Client: The target is a Mur ligase C-terminal domain-containing protein from a Burkholderiaceae bacterium, and the binder is a nanobody.

Target sequence: MAALGGVRYLVLGDMGEVGSQGPAFHHEIGKYAAQCGIEHFITIGSLTQESHKAYLSNRPTGDARHFDDMDSLNTELVQNLCKFDDRNLYILVKGSRFMRMERVAQALVKGVNSCS

Starting nanobody: QVQLVESGGGLVQPGGSLRLSCVASGFTDSDYIANWFRQAPGKEREFVAGVSVDGDDTYYADSVKGRFTVSRDDAKNTVYLQMNSLKPEDTGVYYCKRQPLSSFDDLWGQGTQVTVSS

Here is the predicted structure of the unmutated complex.
Amino acid sequence: MAALGGVRYLVLGDMGEVGSQGPAFHHEIGKYAAQCGIEHFITIGSLTQESHKAYLSNRPTGDARHFDDMDSLNTELVQNLCKFDDRNLYILVKGSRFMRMERVAQALVKGVNSCS
Amino acid sequence: QVQLVESGGGLVQPGGSLRLSCVASGFTDSDYIANWFRQAPGKEREFVAGVSVDGDDTYYADSVKGRFTVSRDDAKNTVYLQMNSLKPEDTGVYYCKRQPLSSFDDLWGQGTQVTVSS
Repeated sequence: MAALGGVRYLVLGDMGEVGSQGPAFHHEIGKYAAQCGIEHFITIGSLTQESHKAYLSNRPTGDARHFDDMDSLNTELVQNLCKFDDRNLYILVKGSRFMRMERVAQALVKGVNSCS
Repeated sequence: QVQLVESGGGLVQPGGSLRLSCVASGFTDSDYIANWFRQAPGKEREFVAGVSVDGDDTYYADSVKGRFTVSRDDAKNTVYLQMNSLKPEDTGVYYCKRQPLSSFDDLWGQGTQVTVSS
């Protein structure tokens, strides 16, 4: 896993349908992302705030960002990726359907094609 | 243009103390993670300490735990590093970094020299 030789982004929105276990579940995701050495951990949503804190607690030097809205996330992330000229860039986007996280992937495809 | 300025460095004997300050000039959002890094001659920059957006969580490199304390005073736009029980291996240039929560426009200071020698 850590030997893949690439830079990994995890973009995480709230994971619904977890009931009272929401905070604990999101804590474990953040902890796991840190333990896996995810270089860039980007979160959006209220429950993923716990993921953000857990990630930093386990990887204080990691790049962790937390956004309040999708437009800001997409704008900042696309601009950041345009500055990064590494061909081994891996981006995973996750979240419940109500977060409509496909908007991140759509913004990335359009934005990355415009960089060059 | 926001700039970070470190101060408080200097020459100190082993066992001594220093308090570093990192002041932001200009407007800044209080929603940032603040970190201290250091770099000794001939070595790579290394993490020293960090403090969360709300100030409730602090993080330390193993080599400084129990000796250094990071804190923030948002009213003064200042982040502090209290360094106690200093050792020669703590010698280096200390940099502050502010990592905004909702952007990738990280800010770095110019650094302040800390020298610990007998």

How does this design sit?

Consultant: All structures here are computed, and every verdict on binding comes from prediction rather than measurement. Numbering is sequential along each chain, with no antibody scheme.

The binder's CDR3 loop runs along the target strand from Ala64 to Phe67, hydrogen bonding to its backbone. Binder Phe104 lies between target strands and a helix, while binder Asp106 pairs with target Arg65. Binder Ile33, Phe47 and Tyr59 cover a second patch, around target Leu56 and Pro60. Each variant is built on, and compared with, the best design so far, called the template.

Client: What about Y59I/F104Y? Binder Tyr59, in CDR2, touches target Leu56, Ser57 and Pro60. Binder Phe104 touches target Ile42, Arg65, Glu76, Leu77 and Asn80.

Consultant: This variant is expected to be a far weaker binder. It has no reliable pose, and since both patches change, neither replacement can be singled out.

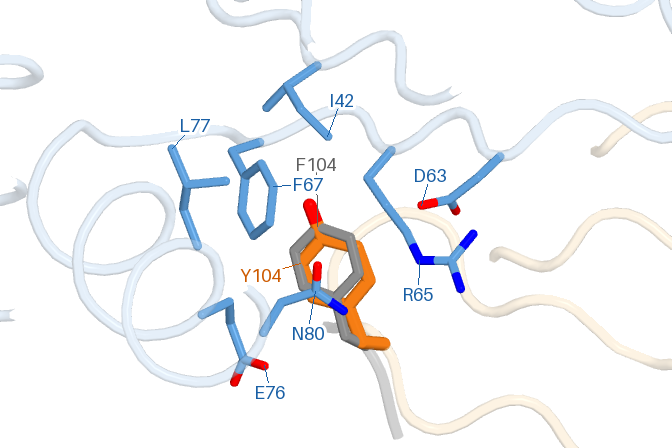
F104Y near target Ile42, Arg65, Glu76 and Leu77, with the old side chain gray, the new one orange and target residues blue. Throughout, dashed lines are the polar contacts of just the one model drawn; a bond that most other predictions lack is treated as absent in the text.

Client: And Y59V/F104L, making those same two aromatic residues aliphatic?

Consultant: It is much less likely to bind, by the model, and its placement is uncertain. Hydrophobicity alone may be insufficient at one or both sites.

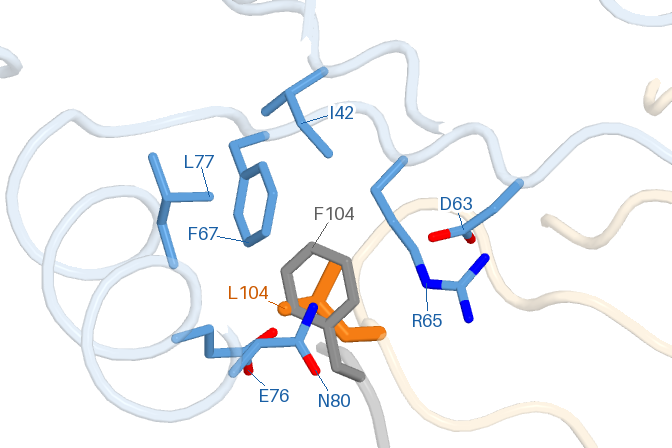
F104L among target Ile42, Arg65, Phe67 and Leu77.

Client: What does S102L/S103Y do in CDR3? Binder Ser102 hydrogen bonds to the backbone of target His66 and touches Phe67; binder Ser103 contacts target Arg65 and Glu76.

Consultant: The pair is predicted to destabilize the complex greatly. No dependable structure emerges, though bulky side chains might crowd the loop against the target.

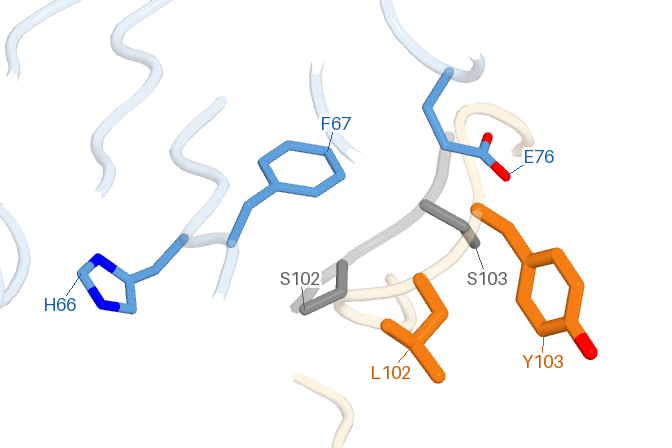
S102L/S103Y laid onto the template's pose, beside target His66, Phe67 and Glu76.

Client: How about P100E/S103A? Binder Pro100 and Ser103 both hydrogen bond to target Arg65 through their backbones.

Consultant: That is expected to reduce affinity sharply, leaving the pose unresolved. Backbone bonds can survive a side-chain change in principle, so altered loop shape is one possible cause.

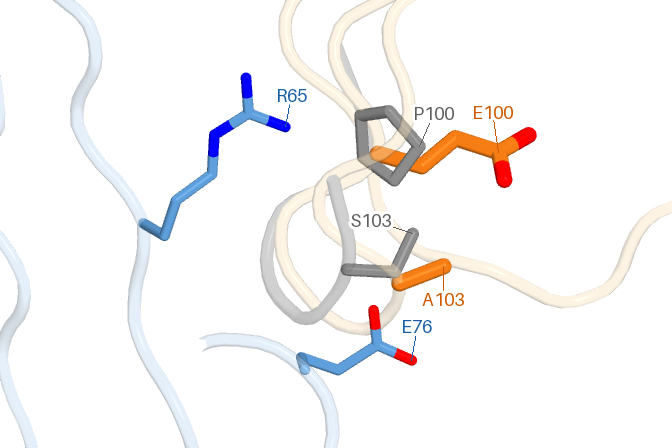
P100E/S103A superimposed on the template's pose, with target Arg65 and Glu76.

Client: Y59F/D105P removes the hydroxyl from binder Tyr59, beside target Ser57, and replaces binder Asp105, which sits near the similarly charged target Glu76. What follows?

Consultant: A far weaker binder is expected, with no trustworthy pose. Any relief of repulsion may be outweighed by the missing hydroxyl or by proline's restriction of the backbone.

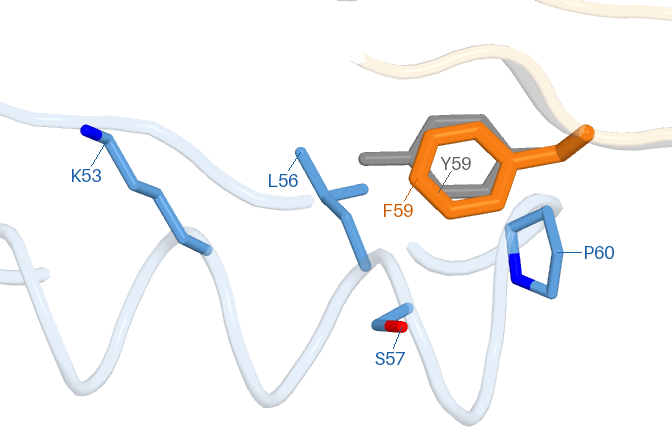
Y59F laid onto the template's pose, near target Lys53, Leu56, Ser57 and Pro60.

Client: And L101A alone? Binder Leu101 rests against target His52 and His66, pairing backbones with the latter.

Consultant: By the model, binding becomes much less likely. The new contacts cannot be assigned, but a methyl group may be too small to fill the space or support the loop.

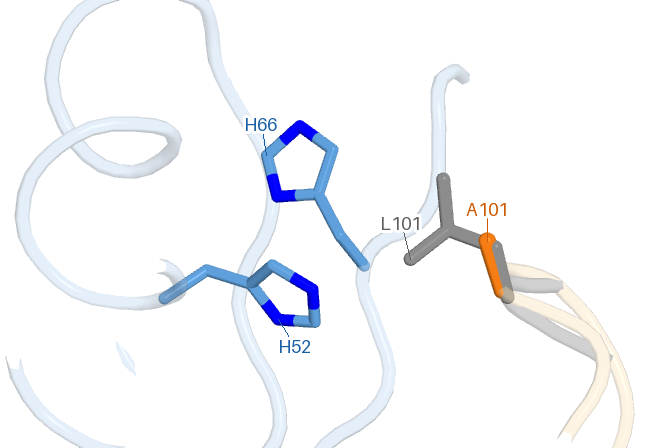
L101A beside target His52 and His66.

Client: What about V53E? Binder Val53, in CDR2, has no consistent contact with the target.

Consultant: This replacement is expected to enhance affinity, and the variant becomes the template. Binder Glu53 hydrogen bonds to target His52, and neighboring binder Asp54 gains a salt bridge to target Lys53. Meanwhile, binder Leu101 loses its packing against both histidines, and binder Ser102 its hydrogen bond. The longer, acidic side chain seems to suit this polar helix face enough to offset those losses.

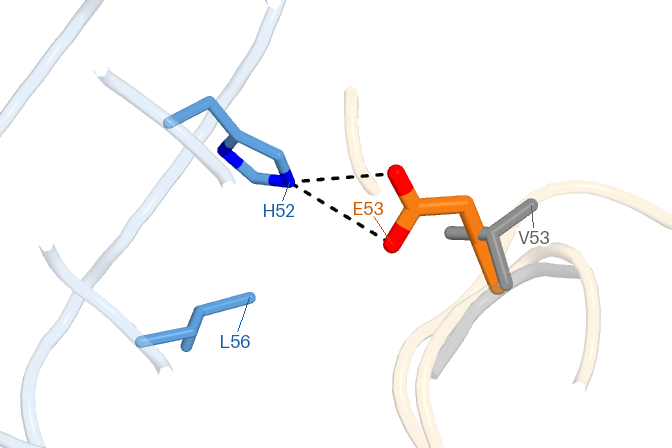
V53E beside target His52 and Leu56.

Client: How does Q99Y/S102Y/D105E fare? Binder Gln99 bonds to the backbone of target Ala64 and touches Arg65. Binder Ser102 touches target Phe67, and binder Asp105 remains near target Glu76.

Consultant: It is predicted to destabilize the complex severely, and no clear pose results. Two added rings may fit poorly along the strand, while glutamate keeps the negative charge.

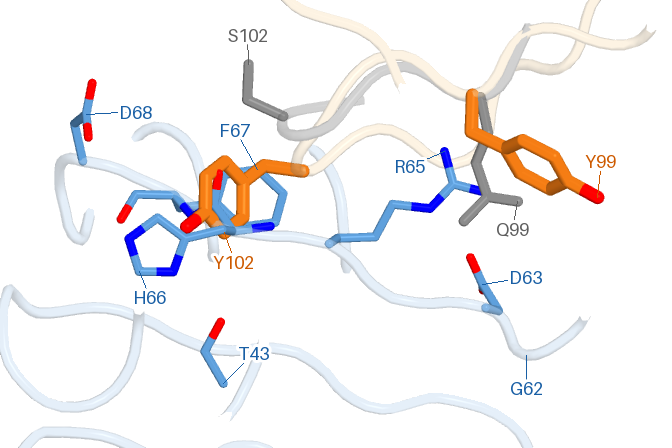
Q99Y/S102Y overlaid on the template's pose, near target Asp63, Arg65, Phe67 and Asp68.

Client: What about P100E by itself, where the binder backbone meets target Arg65?

Consultant: Alone, it is expected to reduce affinity greatly. There are no reliable contacts to explain why, but an acid placed near an arginine is evidently no guarantee of a useful pairing.

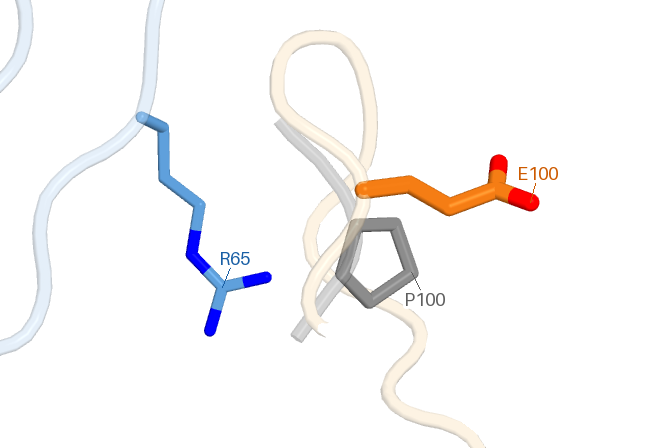
P100E next to target Arg65.

Client: Then Y59S/S103N/F104I? Binder Tyr59 covers the target's Leu56 patch, Ser103 meets target Arg65 and Glu76, and Phe104 reaches target Ile42 and Leu77.

Consultant: The model rates this far less likely to bind and cannot place it with confidence. Lost aromatic surface is a plausible cause, although the three effects cannot be separated.

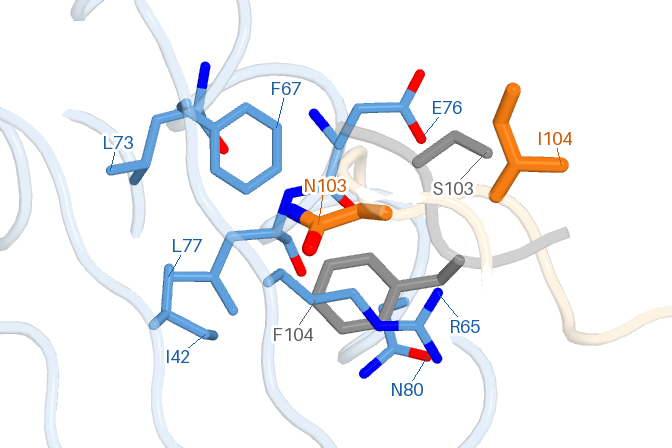
S103N/F104I laid onto the template's pose, among target Ile42, Arg65, Glu76 and Leu77.

Client: And L101E/D106E? Binder Leu101 now only pairs backbones with target His66, and binder Asp106 forms the salt bridge to target Arg65.

Consultant: This is expected to be a much weaker binder, without a settled pose. Glu101 might repel target Asp68, or the longer Glu106 might misalign the salt bridge.

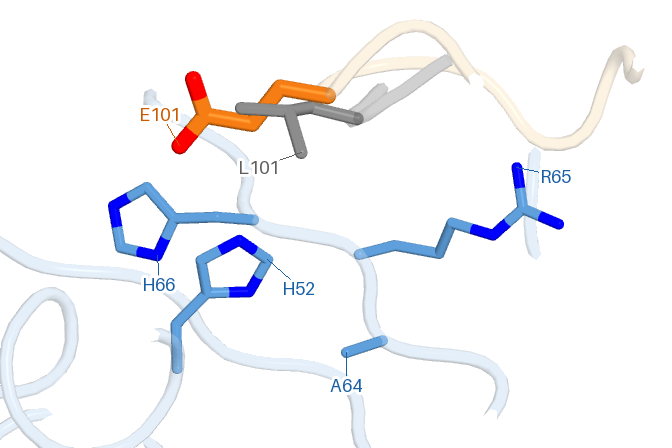
L101E near target His52, Ala64, Arg65 and His66.

Client: What of Y59H/D106E, changing the binder's ring over target Leu56 and Pro60 along with that salt bridge?

Consultant: Together they are predicted to destabilize the complex strongly. The pose is unreliable, so the cause stays open, but keeping a ring and a negative charge is apparently not enough.

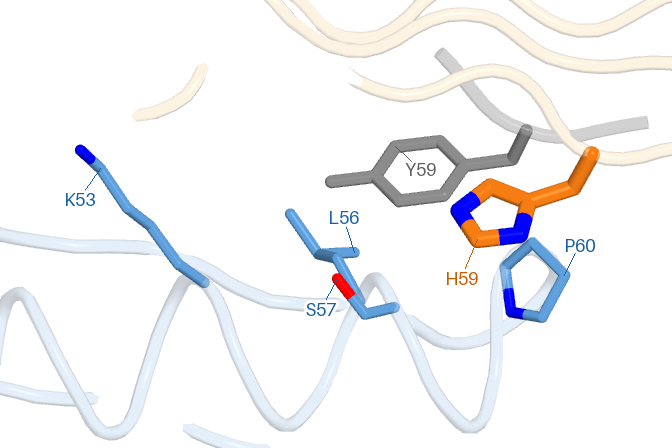
Y59H beside target Lys53, Leu56, Ser57 and Pro60.

Client: How about I33M/S102T? Binder Ile33, in CDR1, touches target Leu56, and binder Ser102 touches target Phe67.

Consultant: The variant is less likely to bind, by the model. Both new residues keep those partners. Binder Leu101 regains packing against target His66, while binder Ser103 and Asp105 lose contact with target Glu76. These shifts do not clearly explain the decline.

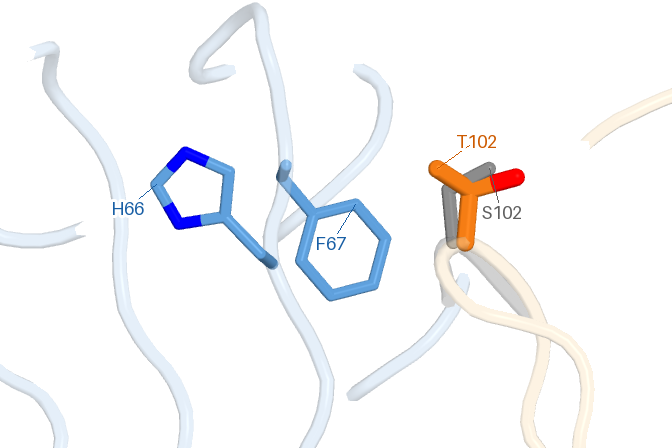
S102T beside target His66 and Phe67.

Client: What does F104Y do on its own? Binder Phe104 still lies against target Ile42, Arg65, Glu76, Leu77 and Asn80.

Consultant: It is expected to reduce affinity. Tyr104 touches target Arg65, Glu76 and Asn80, and its backbone bonds to Glu76, but it loses Ile42 and Leu77. The cost of burying a hydroxyl may keep the ring from those hydrophobic residues.

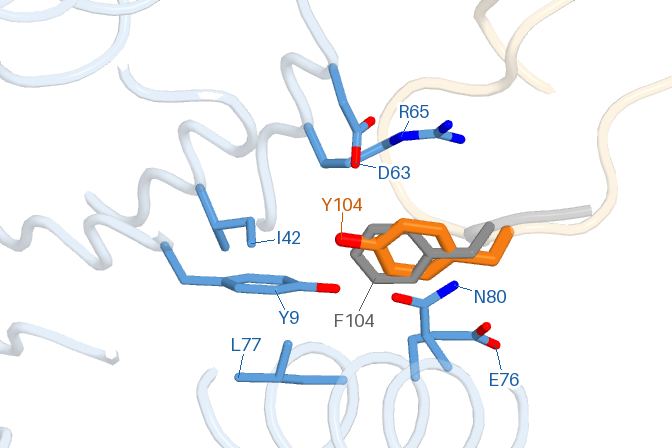
F104Y among target Ile42, Arg65, Glu76, Leu77 and Asn80.

Client: And P100H/S102Q/F104W? That changes the same ring, plus binder Pro100 at target Arg65 and binder Ser102 at target Phe67.

Consultant: This combination is predicted to stabilize the complex, so all three replacements join V53E in the template. Binder Trp104 keeps the phenylalanine's partners, adds target Phe67 and Asp63, and hydrogen bonds to Asp63. Binder Gln102 bonds to both the side chain and backbone of target Asp68, while binder His100 preserves the backbone bond to target Arg65. Binder Ser103 and Asp105 lose contact with target Glu76.

Tryptophan probably suits the pocket by combining a broad hydrophobic face with a hydrogen bond donor, and glutamine reaches farther than serine. No single replacement can take the credit, however.

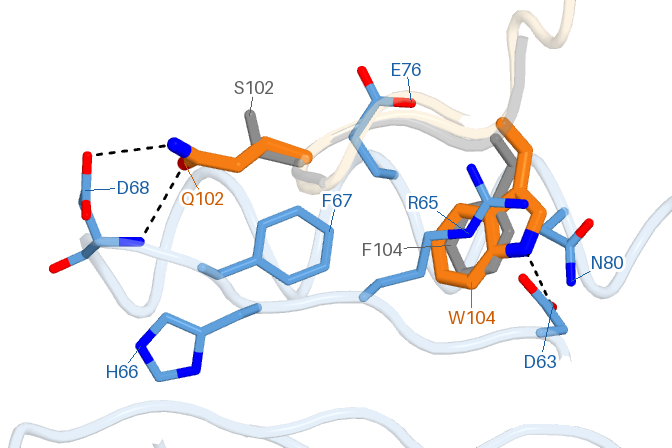
S102Q/F104W with target Asp63, Arg65, Phe67, Asp68 and Glu76.

Client: What happens with I33M/L101R? Binder Ile33 rests on target Leu56, and binder Leu101 pairs backbones with target His66.

Consultant: A stronger binder is expected, and both replacements carry forward into the template. Binder Arg101 retains the backbone pairing, adds packing and further hydrogen bonding with target His66, and forms a salt bridge to target Asp68. Binder Met33 spans target Leu56 and Pro60, and binder Asn35 gains a bond to Pro60's backbone. Charge pairing is a plausible contributor, but methionine's reach may help too.

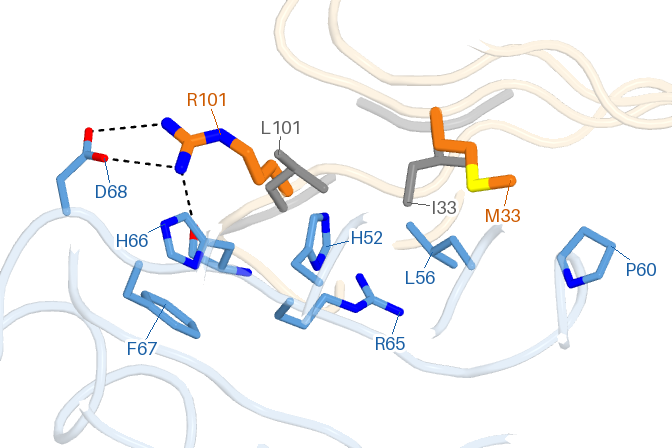
I33M/L101R near target Leu56, Pro60, His66 and Asp68.

Client: How about R101M/S103R? Binder Arg101 holds target His66 and Asp68, and the backbone of binder Ser103 bonds to target Arg65.

Consultant: That is expected to reduce affinity steeply. Binder Met101 keeps only the backbone pairing, and binder Gln102 loses part of its hold on target Asp68. Binder Arg103 keeps its backbone bond and touches target Glu76 without forming a salt bridge. Moving the positive charge there seems a poor exchange.

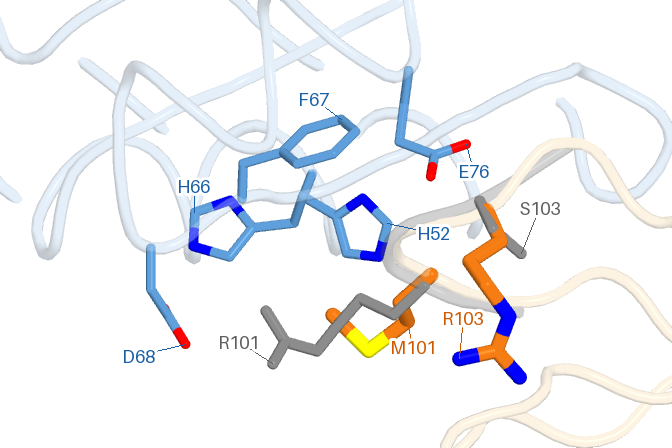
R101M/S103R beside target His66, Asp68 and Glu76.

Client: And D54N/R101K/S103R? It alters those same positions, plus binder Asp54, the salt bridge partner of target Lys53.

Consultant: By the model, this is less likely to bind. Binder Asn54 has no lasting contact, and binder Arg103 again touches target Glu76. Binder Lys101 stays against target His66 but misses Asp68, and binder Gln102 trades Asp68 for His66's backbone. Lysine may lack the reach and geometry of arginine, though the other replacements confound the comparison.

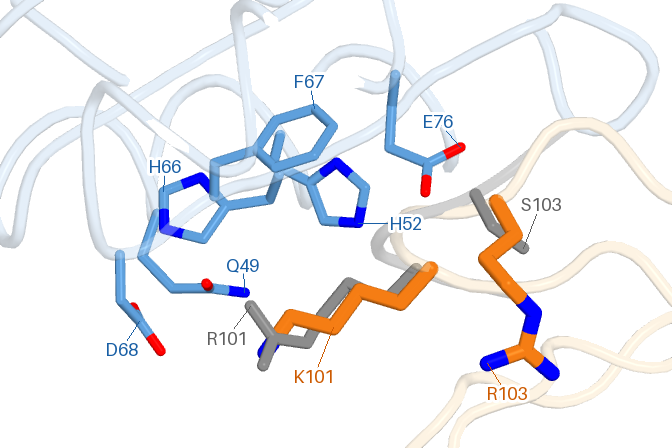
R101K/S103R near target His52, His66, Asp68 and Glu76.

Client: What about D54Q/W104K? Binder Asp54 pairs with target Lys53, and binder Trp104 fills the pocket around target Ile42, Phe67 and Leu77.

Consultant: It is predicted to destabilize the complex greatly, with no credible pose. Glutamine cannot form the salt bridge, and lysine would probably bring a charge into hydrophobic surroundings.

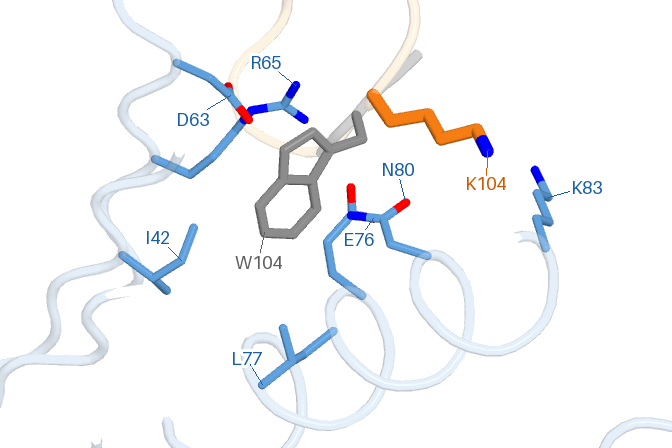
W104K among target Ile42, Asp63, Arg65, Glu76 and Leu77.

Client: Which design comes out best overall?

Consultant: The one carrying I33M/V53E/P100H/L101R/S102Q/F104W. It is expected to be a far stronger binder than the starting nanobody, and its interface is predicted with confidence.

Final sequence: QVQLVESGGGLVQPGGSLRLSCVASGFTDSDYMANWFRQAPGKEREFVAGVSEDGDDTYYADSVKGRFTVSRDDAKNTVYLQMNSLKPEDTGVYYCKRQHRQSWDDLWGQGTQVTVSS

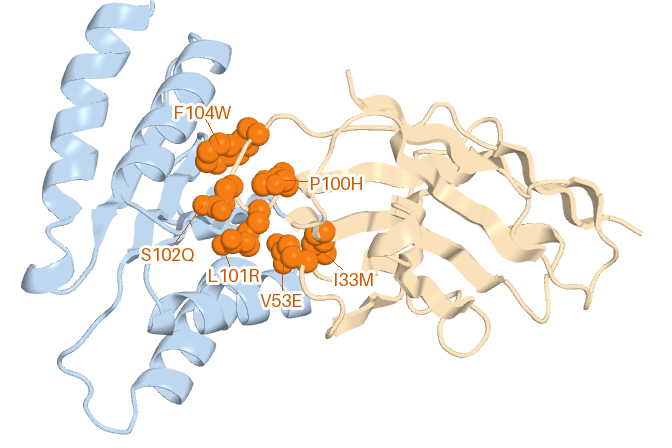
The whole final complex, with the target pale blue, the binder pale orange and side chains that differ from the start as orange spheres.

Client: So what does this target want from a binder?

Consultant: The predictions favor a CDR3 that hydrogen bonds along the target's strand, with binder Gln99 and Asp106 retained around target Arg65. They favor a large aromatic at binder position 104, with tryptophan reaching both the hydrophobic pocket and target Asp63. Long hydrogen bond donors, arginine at 101 and glutamine at 102, suit target Asp68, although these gains and tryptophan's appear only in combinations.

In CDR2, the predictions favor acids at binder positions 53 and 54, facing target His52 and Lys53; V53E is the only gain isolated to one replacement. Binder Met33, Phe37, Phe47 and Tyr59 supply hydrophobic cover for the target patch around Leu56, Pro60 and Thr61.

Even as single replacements, they disfavor glutamate at binder position 100, alanine at 101 and tyrosine at 104. Variants that replace Tyr59, Ser103 or the acids at 54, 105 and 106, or that remove the ring at 104, also fare worse in the model, though always alongside other replacements.